# Designing a minibinder against a DUF126 domain-containing protein

The target is a DUF126 domain-containing protein.

Target sequence: MQYEDTPIVLRGRKVIGGYAEGEALVSQKPLMGWGNVNAEKGIVVERNHPLYEIPFKGKILVFSEPRGSGGFVAYGRTRLYGTNPKAFLFRKGNNLTVFAAMNMKVPSVTDFDRDPLEVIETGDYVRVFGDEGRVEVLKKKRP

Starting binder sequence: DGLIKAYEKLEKSEFTENSSDEKLLSILKQLVRHMNVDYENPDHVELFRDFFLFTYGVEIPFKKMKRILKKAIKEVN

Predicted complex (target, then binder):
């Protein structure tokens, strides 16, 4: 048994509806676009970033906020290469970054009732009910 | 939230390669009123090109997008 049986429920504001589930990839630092992402490989290329060179393809990407003047432009382009995450869960963002996230066309939720970075850890299994703004977190069992 | 509602409404509308520049302008005005857009920033222009590509399957040339985006911002302000 890899995950706890009882989910933790988070509720937030829908950005994009739809359903996704999978392993979480969590960044405790903001995500930046521009030259900090290699869209073809689906990786962060900022050397000091906690996700440096970790593939995010097919992950439930969880982060604090988008940063940078252009928002998520490079992340939007991951759709062209099929390297995009399955879903975005973020604590907050401005309207430019929300617009960029919506161009990803994957389930996305923000403005949670509890801080997703305090609840979700990398490797947890997450179910995203985007139309409801509801997220279920199945915590990874400790060895 | 005004942007998310506007975006969702636009997703249900139609836009094709044959749509008029006036329809393009109208769509852009509905979006830019909700955010601070700098049409001189090429990444901002690319965000709107991405919107049309991924929402309607239509590729708007960069120069055309920048020109009409500038007009939309001026008309909303």
């Amino acid at each position: 048994m890899q995950y706890e049986d009882t989910p933790i429920v988070l509720r937030g504001r829908k950005v994009i509806g739809g359903y996704a589930e999978g392993e979480a990839l969590v960044s405790q630092k903001p995500l930046m676009g521009w030259g900090n992402v290699n869209a073809e490989k689906g990786i962060v290329v900022e050397r000091n970033h906690p996700l440096y060179e970790i593939p995010f393809k097919g992950k439930i990407l969880v982060f604090s906020e988008p940063r940078g003047s252009g928002g998520f432009v490079a992340y939007g382009r991951t759709r062209l290469y099929g390297t995009n995450p399955k879903a975005f869960l973020f604590r907050k963002g401005n309207n430019l970054t929300v617009f960029a996230a919506m161009n990803m066309k994957v389930p996305s939720v923000t403005d949670f009732d509890r801080d997703p970075l305090e609840v979700i850890e990398t490797g947890d299994y997450v179910r995203v009910f985007g139309d409801e703004g509801r997220v279920e977190v199945l915590k990874k069992k400790r060895p | 939230d005004g942007l998310i509602k506007a975006y969702e409404k636009l997703e249900k509308s139609e836009f094709t390669e044959n749509s008029s520049d006036e329809k393009l302008l109208s769509i852009l005005k509905q979006l830019v009123r909700h955010m601070n857009v700098d049409y001189e920033n090429p990444d901002h222009v690319e965000l709107f090109r991405d919107f049309f590509l991924f929402t309607y399957g239509v590729e708007i040339p960069f120069k055309k997008m920048k020109r009409i985006l500038k007009k939309a911002i001026k008309e909303v302000n």

Every structure and every outcome below is a computational prediction; no binding has been measured in an assay.

## Y7R/E8L/F54Q

What is the expected affinity change for the Y7R/E8L/F54Q variant, which alters two neighbors on the binder's helix 1 and one residue on helix 3?

Result: A decrease is predicted, so the parent sequence stays as it is. In the parent, Y7 packs on the target's F99 and M102, and its side chain hydrogen-bonds to N103, K105 and the backbone of M102 and N103. R7 keeps some of this but brings its positive charge close to K105, which is also positive. L8 gives up E8's salt bridge with K14 for packing on M102, and Q54 loses F54's contact with G76. The repulsion at K105 probably hurts, but the three swaps came together, so none can be blamed alone.

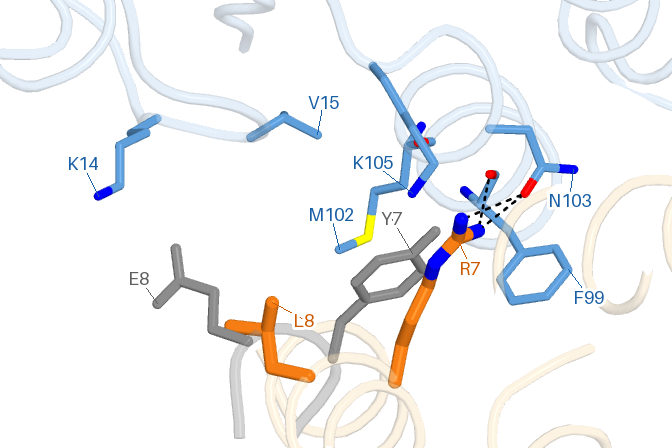
Y7R and E8L near target residues K14, V15, F99, M102, N103 and K105, with the old side chains in gray, the new ones in orange and the target's residues in blue. The close-ups each come from a single predicted structure, whose polar contacts are dashed; some don't hold up in repeat predictions, and the text doesn't count them.

## Y7H

Does Y7H cost us anything in binding to the target?

Result: Yes, some binding is predicted to be lost, and the parent sequence keeps its tyrosine. This time the swap stands alone. H7 still packs on the target's F99 and M102 and still hydrogen-bonds to N103. What goes missing is the hydrogen bond to K105 and those to the backbone of M102 and N103. Histidine is smaller than tyrosine, so it likely covers less of what Y7 does from the middle of this patch.

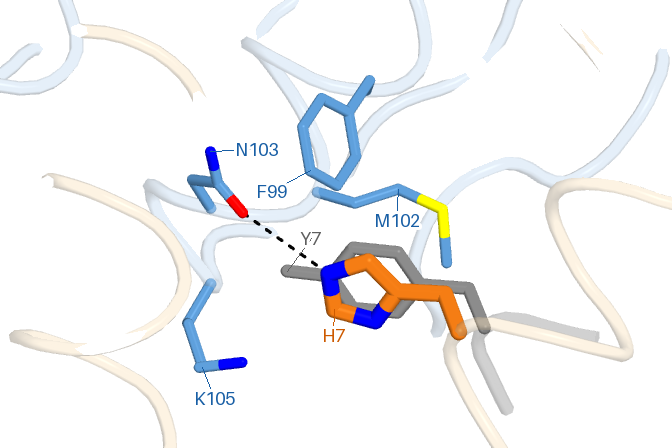
Y7H beside target residues F99, M102, N103 and K105.

## Y7M/F48R/F51Y

Would you keep the Y7M/F48R/F51Y variant or drop it? It changes Y7 on helix 1 and two phenylalanines on helix 3, both of which pack on the target's F99 in the parent.

Result: Drop it; binding is predicted to suffer badly. The model no longer places the binder reliably on the target, so there are no new contacts worth reading. One plausible inference is that a charged arginine is a poor substitute for a greasy phenylalanine facing F99. Still, the three swaps were made together, and the damage can't be divided among them. The parent sequence is unchanged.

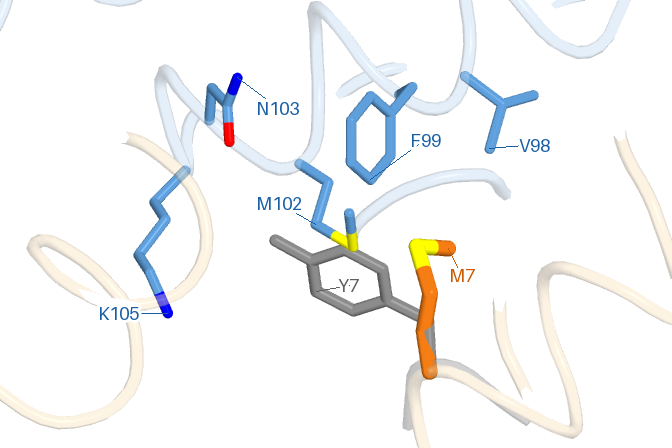
Y7M in the region of target residues V98, F99, M102, N103 and K105.

## N41M

If the N41M variant were made, would it lose grip on the target?

Result: No, its grip is predicted to stay about the same, and the parent sequence keeps N41. This residue sits in the loop before the binder's helix 3, at the margin of the interface. N41 makes only slight contact with the target's W34 and S69, and M41 makes only slight contact with S69. With so little touching on either side of the swap, a flat result is no surprise.

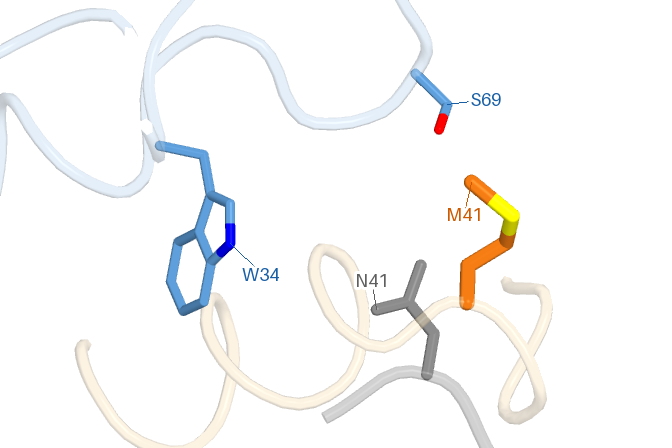
N41M near target residues W34 and S69.

## Y7F/M35G/D43Q

What is the expected affinity change for the Y7F/M35G/D43Q variant, with swaps on helix 1, in a loop and on helix 3?

Result: A large decrease is predicted, and the parent sequence carries on. F7 loses all of Y7's hydrogen bonds and its packing on the target's F99, keeping only M102. G35 has no side chain to replace M35's packing on L96 and F99. Q43 holds on to W34 and adds G70, so that contact doesn't look like the problem. Losing greasy surface at position 35 probably contributes, though this variant can't separate it from the change at position 7.

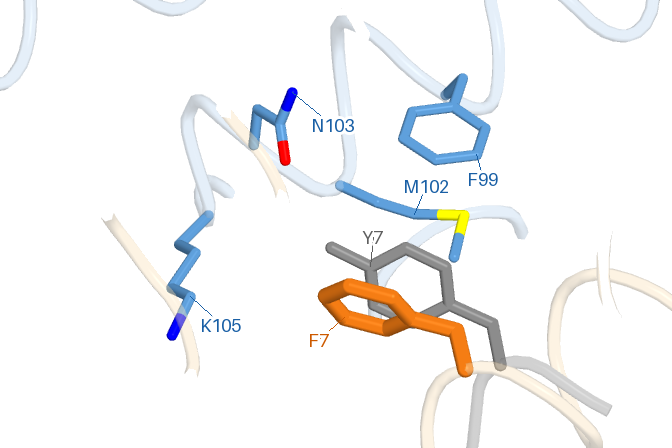
Y7F beside target residues F99, M102, N103 and K105.

## F54L

Does F54L cost us anything in binding to the target?

Result: No, it is predicted to gain binding, and L54 is carried forward into the parent sequence. Position 54 lies toward the end of the binder's helix 3. F54 packs on the target's G76, R79 and L80. L54 keeps R79 and L80, trades G76 for N103, and its neighbor L53 now packs on L80 as well. Leucine is greasy but smaller than phenylalanine, which may let this end of the helix settle more comfortably.

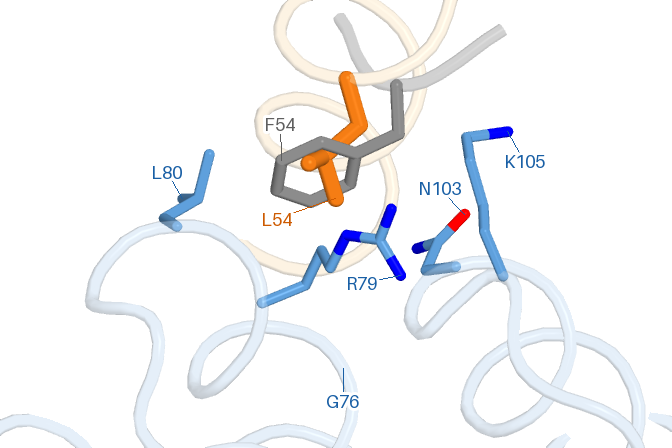
F54L near target residues G76, R79, L80, N103 and K105.

## L3G/M35F/F48M

Would you keep the L3G/M35F/F48M variant or drop it? L3 opens helix 1, M35 sits in a loop, and F48 is on helix 3.

Result: Drop it; binding is predicted to fall sharply, and the parent sequence stands. L3 packs on the target's N95, V98 and F99, while G3 has no steady contact at all. F35 keeps N95 and F99 but loses L96, and M48 still packs on F99. The hydrogen bonds from Y7 and T55 to K105 also disappear. Removing the whole leucine side chain is the most visible loss, but the swaps weren't tested apart.

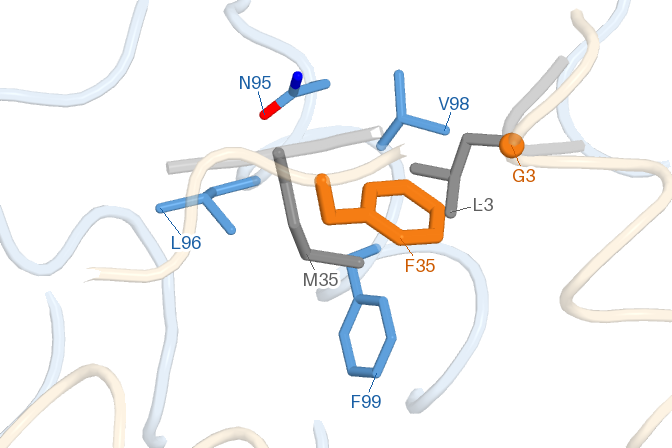
M35F and L3G around target residues N95, L96, V98 and F99.

## D1S/D50N/L54F

If the D1S/D50N/L54F variant were made, would it lose grip on the target? It trims two negative charges, one at the start of the chain and one on helix 3, and returns position 54 to phenylalanine.

Result: No, its grip is predicted to stay about the same, so the parent sequence isn't replaced. D1 and S1 both touch the target's R13 only lightly. N50 has no charge, so it loses D50's salt bridge with R77. F54 regains G76 and gives up N103. The contacts don't explain why the total comes out level; with three swaps at once, small gains and losses could be cancelling.

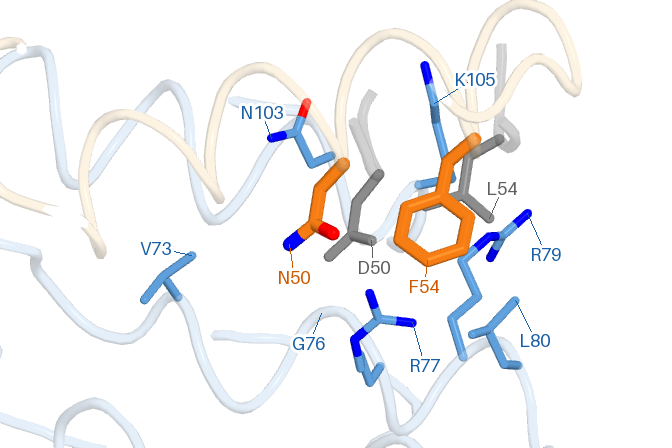
L54F and D50N near target residues V73, G76, R77, R79, L80, N103 and K105.

## T55Q

What is the expected affinity change for the T55Q variant?

Result: A decrease is predicted, and the parent sequence keeps T55. Near the end of helix 3, T55 hydrogen-bonds to the target's K105, and so does Q55. The difference shows up across the interface, where Y7 on helix 1 loses its own hydrogen bond to K105. Glutamine is longer than threonine, so it may be crowding a lysine that the two binder residues would otherwise share.

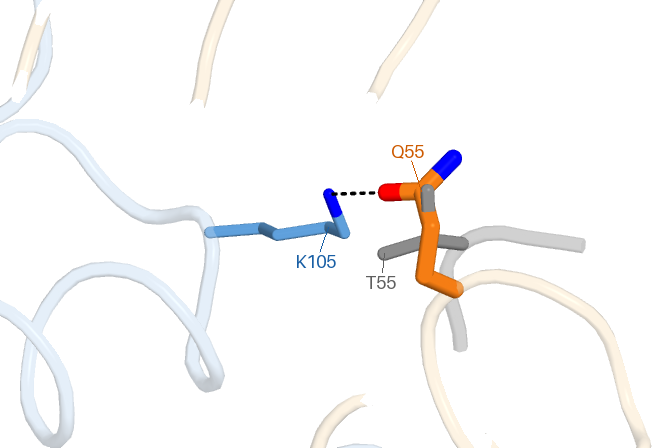
T55Q at target residue K105.

## N41D/D43E/T55V

Does N41D/D43E/T55V cost us anything in binding to the target?

Result: Yes, binding is predicted to be lost, and the parent sequence is kept. Two of the swaps gain something: D41 hydrogen-bonds to the target's S69, and E43 hydrogen-bonds to the backbone of G70 while still packing on W34, though it drops V73. V55 makes no steady contact, and the hydrogen bonds to K105 from both position 55 and Y7 are gone. Valine's side chain can't hydrogen-bond, which probably matters here, but the variant doesn't isolate it.

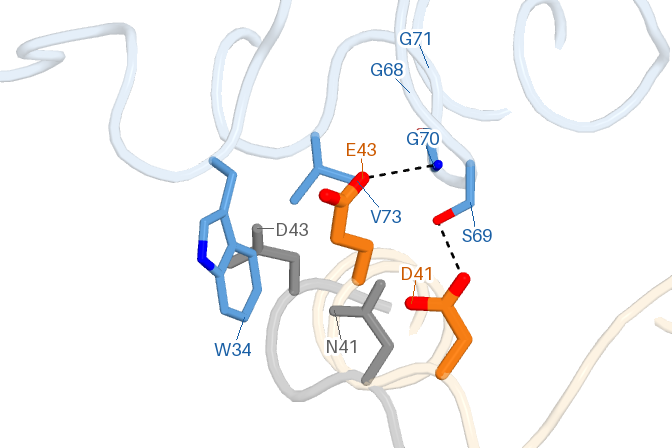
D43E and N41D around target residues W34, G68, S69, G70, G71 and V73.

## Y7F

Would you keep the Y7F variant or drop it, now that the swap is made alone?

Result: Drop it; binding is predicted to suffer, and the parent sequence holds on to Y7. This is a clean test, because phenylalanine is tyrosine without the hydroxyl group. F7 still packs on the target's F99 and M102, yet every hydrogen bond to N103, K105 and the backbone of M102 and N103 is gone. The likely reading is that the ring alone isn't enough at this position and the polar group earns its place.

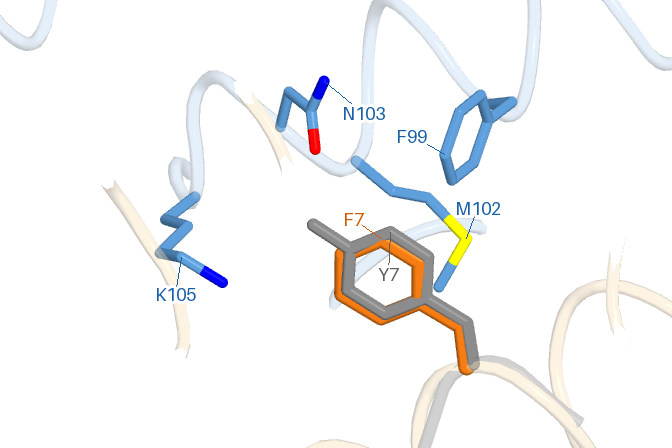
Y7F, tested alone, beside target residues F99, M102, N103 and K105.

## E8H/E46I/F48T

If the E8H/E46I/F48T variant were made, would it lose grip on the target? One swap is on helix 1 and two are on helix 3.

Result: No, its grip is predicted to tighten, and all three swaps are carried forward into the parent sequence. E8 touches the target only lightly, whereas H8 hydrogen-bonds to the backbone of V15 and packs on I16 and M102. I46 gives up a salt bridge with R77 and packs on V73 instead. T48 keeps only a light touch on F99, where F48 packed. The new contacts at H8 look like the clearest gain, but credit belongs to the set.

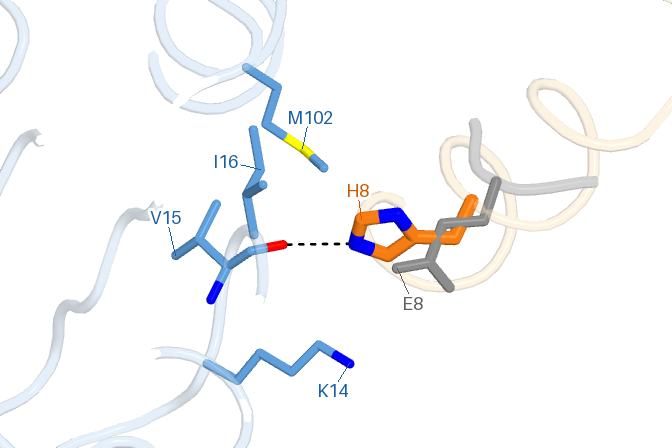
E8H near target residues K14, V15, I16 and M102.

## L47V

What is the expected affinity change for the L47V variant?

Result: None to speak of is predicted, so the parent sequence keeps L47. This helix 3 residue packs on the target's F72, L96, F99 and A100, and its own backbone hydrogen-bonds to N103. V47 loses L96 but keeps the rest, including the backbone hydrogen bond. Valine is a little smaller and just as greasy, which probably explains why so little changes.

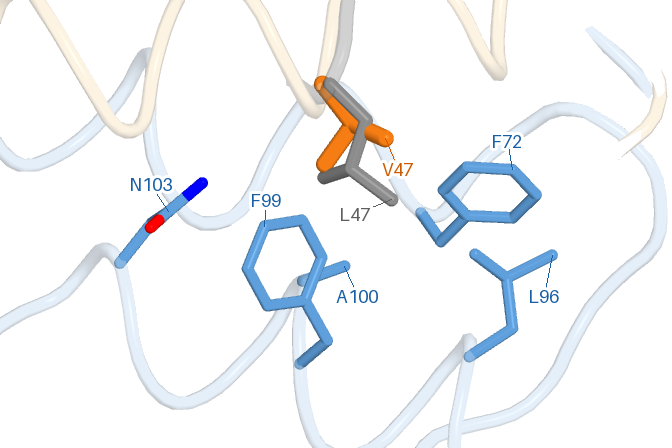
L47V among target residues F72, L96, F99, A100 and N103.

## F51M

Does F51M cost us anything in binding to the target?

Result: Yes, a large loss of binding is predicted, and the parent sequence retains F51. On helix 3, F51 packs on the target's F99, and M51 does too. The changes appear elsewhere: L3 no longer packs on F99, Y7 loses its hydrogen bond to the backbone of N103, and L54 loses G76. Giving up an aromatic ring against F99 may be part of the cost, though the contacts don't fully explain so large a drop.

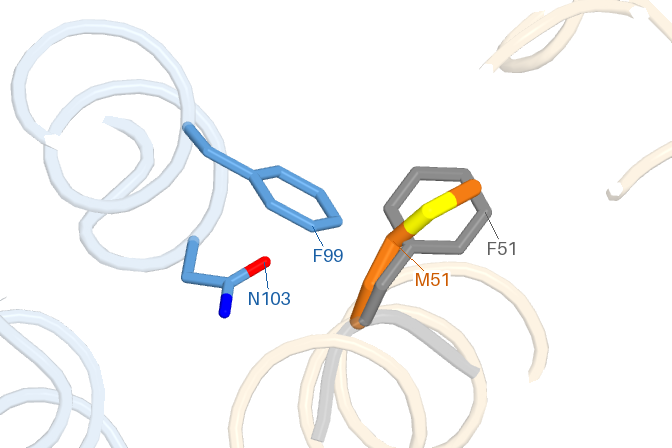
F51M near target residues F99 and N103.

## F51W

Would you keep the F51W variant or drop it?

Result: Drop it; binding is predicted to suffer badly, and the parent sequence is unchanged. W51 actually touches more of the target than F51 does, adding M102 and N103 to F99. Around it, though, L3 and Y7 both stop packing on F99, and I4 stops packing on V98. Tryptophan is larger than phenylalanine, so it probably pushes helix 1 out of its preferred place.

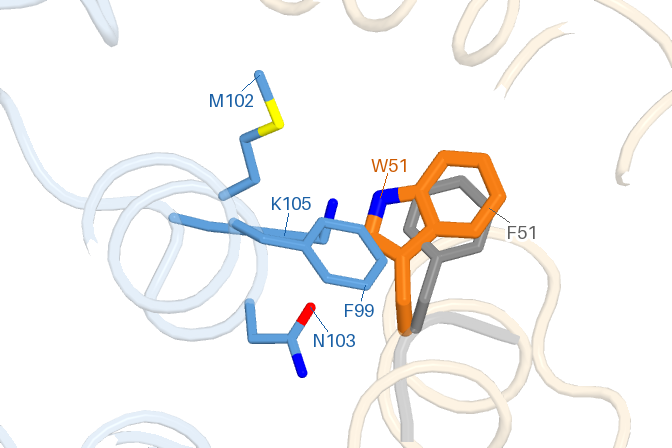
F51W beside target residues F99, M102, N103 and K105.

## Y7W

If the Y7W variant were made, would it lose grip on the target?

Result: Yes, its grip is predicted to loosen a great deal, so Y7 stays in the parent sequence. W7 packs on the target's F99, M102 and K105, but all of Y7's hydrogen bonds vanish. H8 also loses I16, and L54 loses G76. As an inference, tryptophan's extra bulk doesn't make up for the lost polar contacts.

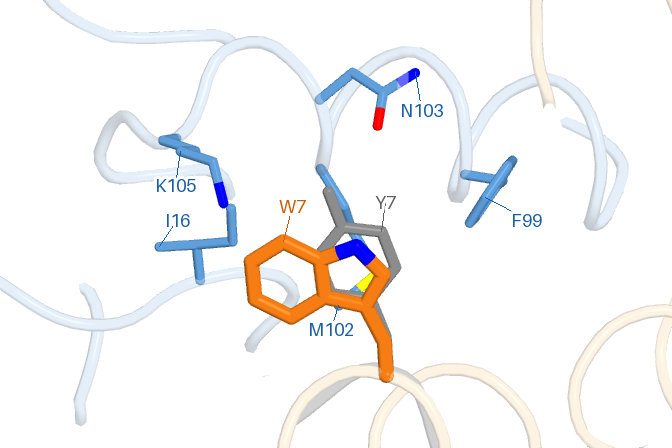
Y7W near target residues I16, F99, M102, N103 and K105.

## The final sequence

The best predicted design is the parent sequence as it now stands, the starting binder with E8H, E46I, F48T and F54L.

Final binder sequence: DGLIKAYHKLEKSEFTENSSDEKLLSILKQLVRHMNVDYENPDHVILTRDFFLLTYGVEIPFKKMKRILKKAIKEVN

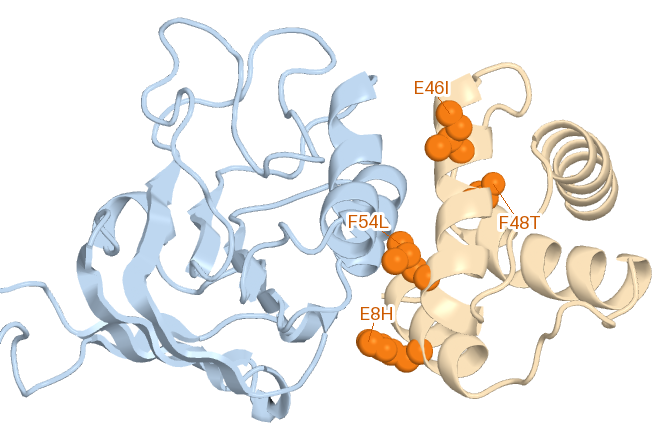
The whole final complex, with the target in pale blue, the binder in pale orange and the side chains that differ from the start shown as orange spheres.

## What this target wants from a binder

The predictions favor a greasy core gathered around the target's F99, with polar contacts at its edge.

Position 7 carries the most evidence. It wants tyrosine, a ring that packs on F99 and M102 and a hydroxyl that hydrogen-bonds around N103 and K105. Histidine, phenylalanine and tryptophan each fare worse alone, and arginine and methionine fare worse in company.

Position 51 wants phenylalanine. Methionine and tryptophan are both heavily penalized alone, so avoid changing its size or shape, even when the replacement still reaches F99.

Position 55 favors threonine, a small side chain that can hydrogen-bond to K105. Glutamine is worse alone, and valine is worse in a group.

Position 54 favors a greasy side chain, with leucine ahead of phenylalanine in the direct comparison. That preference is modest in certainty, since a later return to phenylalanine, alongside two other swaps, came out level. Position 47 accepts leucine or valine.

At positions 8, 46 and 48, histidine, isoleucine and threonine work as a set; which of them matters most is unknown. Positions 3 and 35 probably need greasy side chains, as glycine appeared at each only in variants that failed badly. Position 41, at the margin, seems to matter little.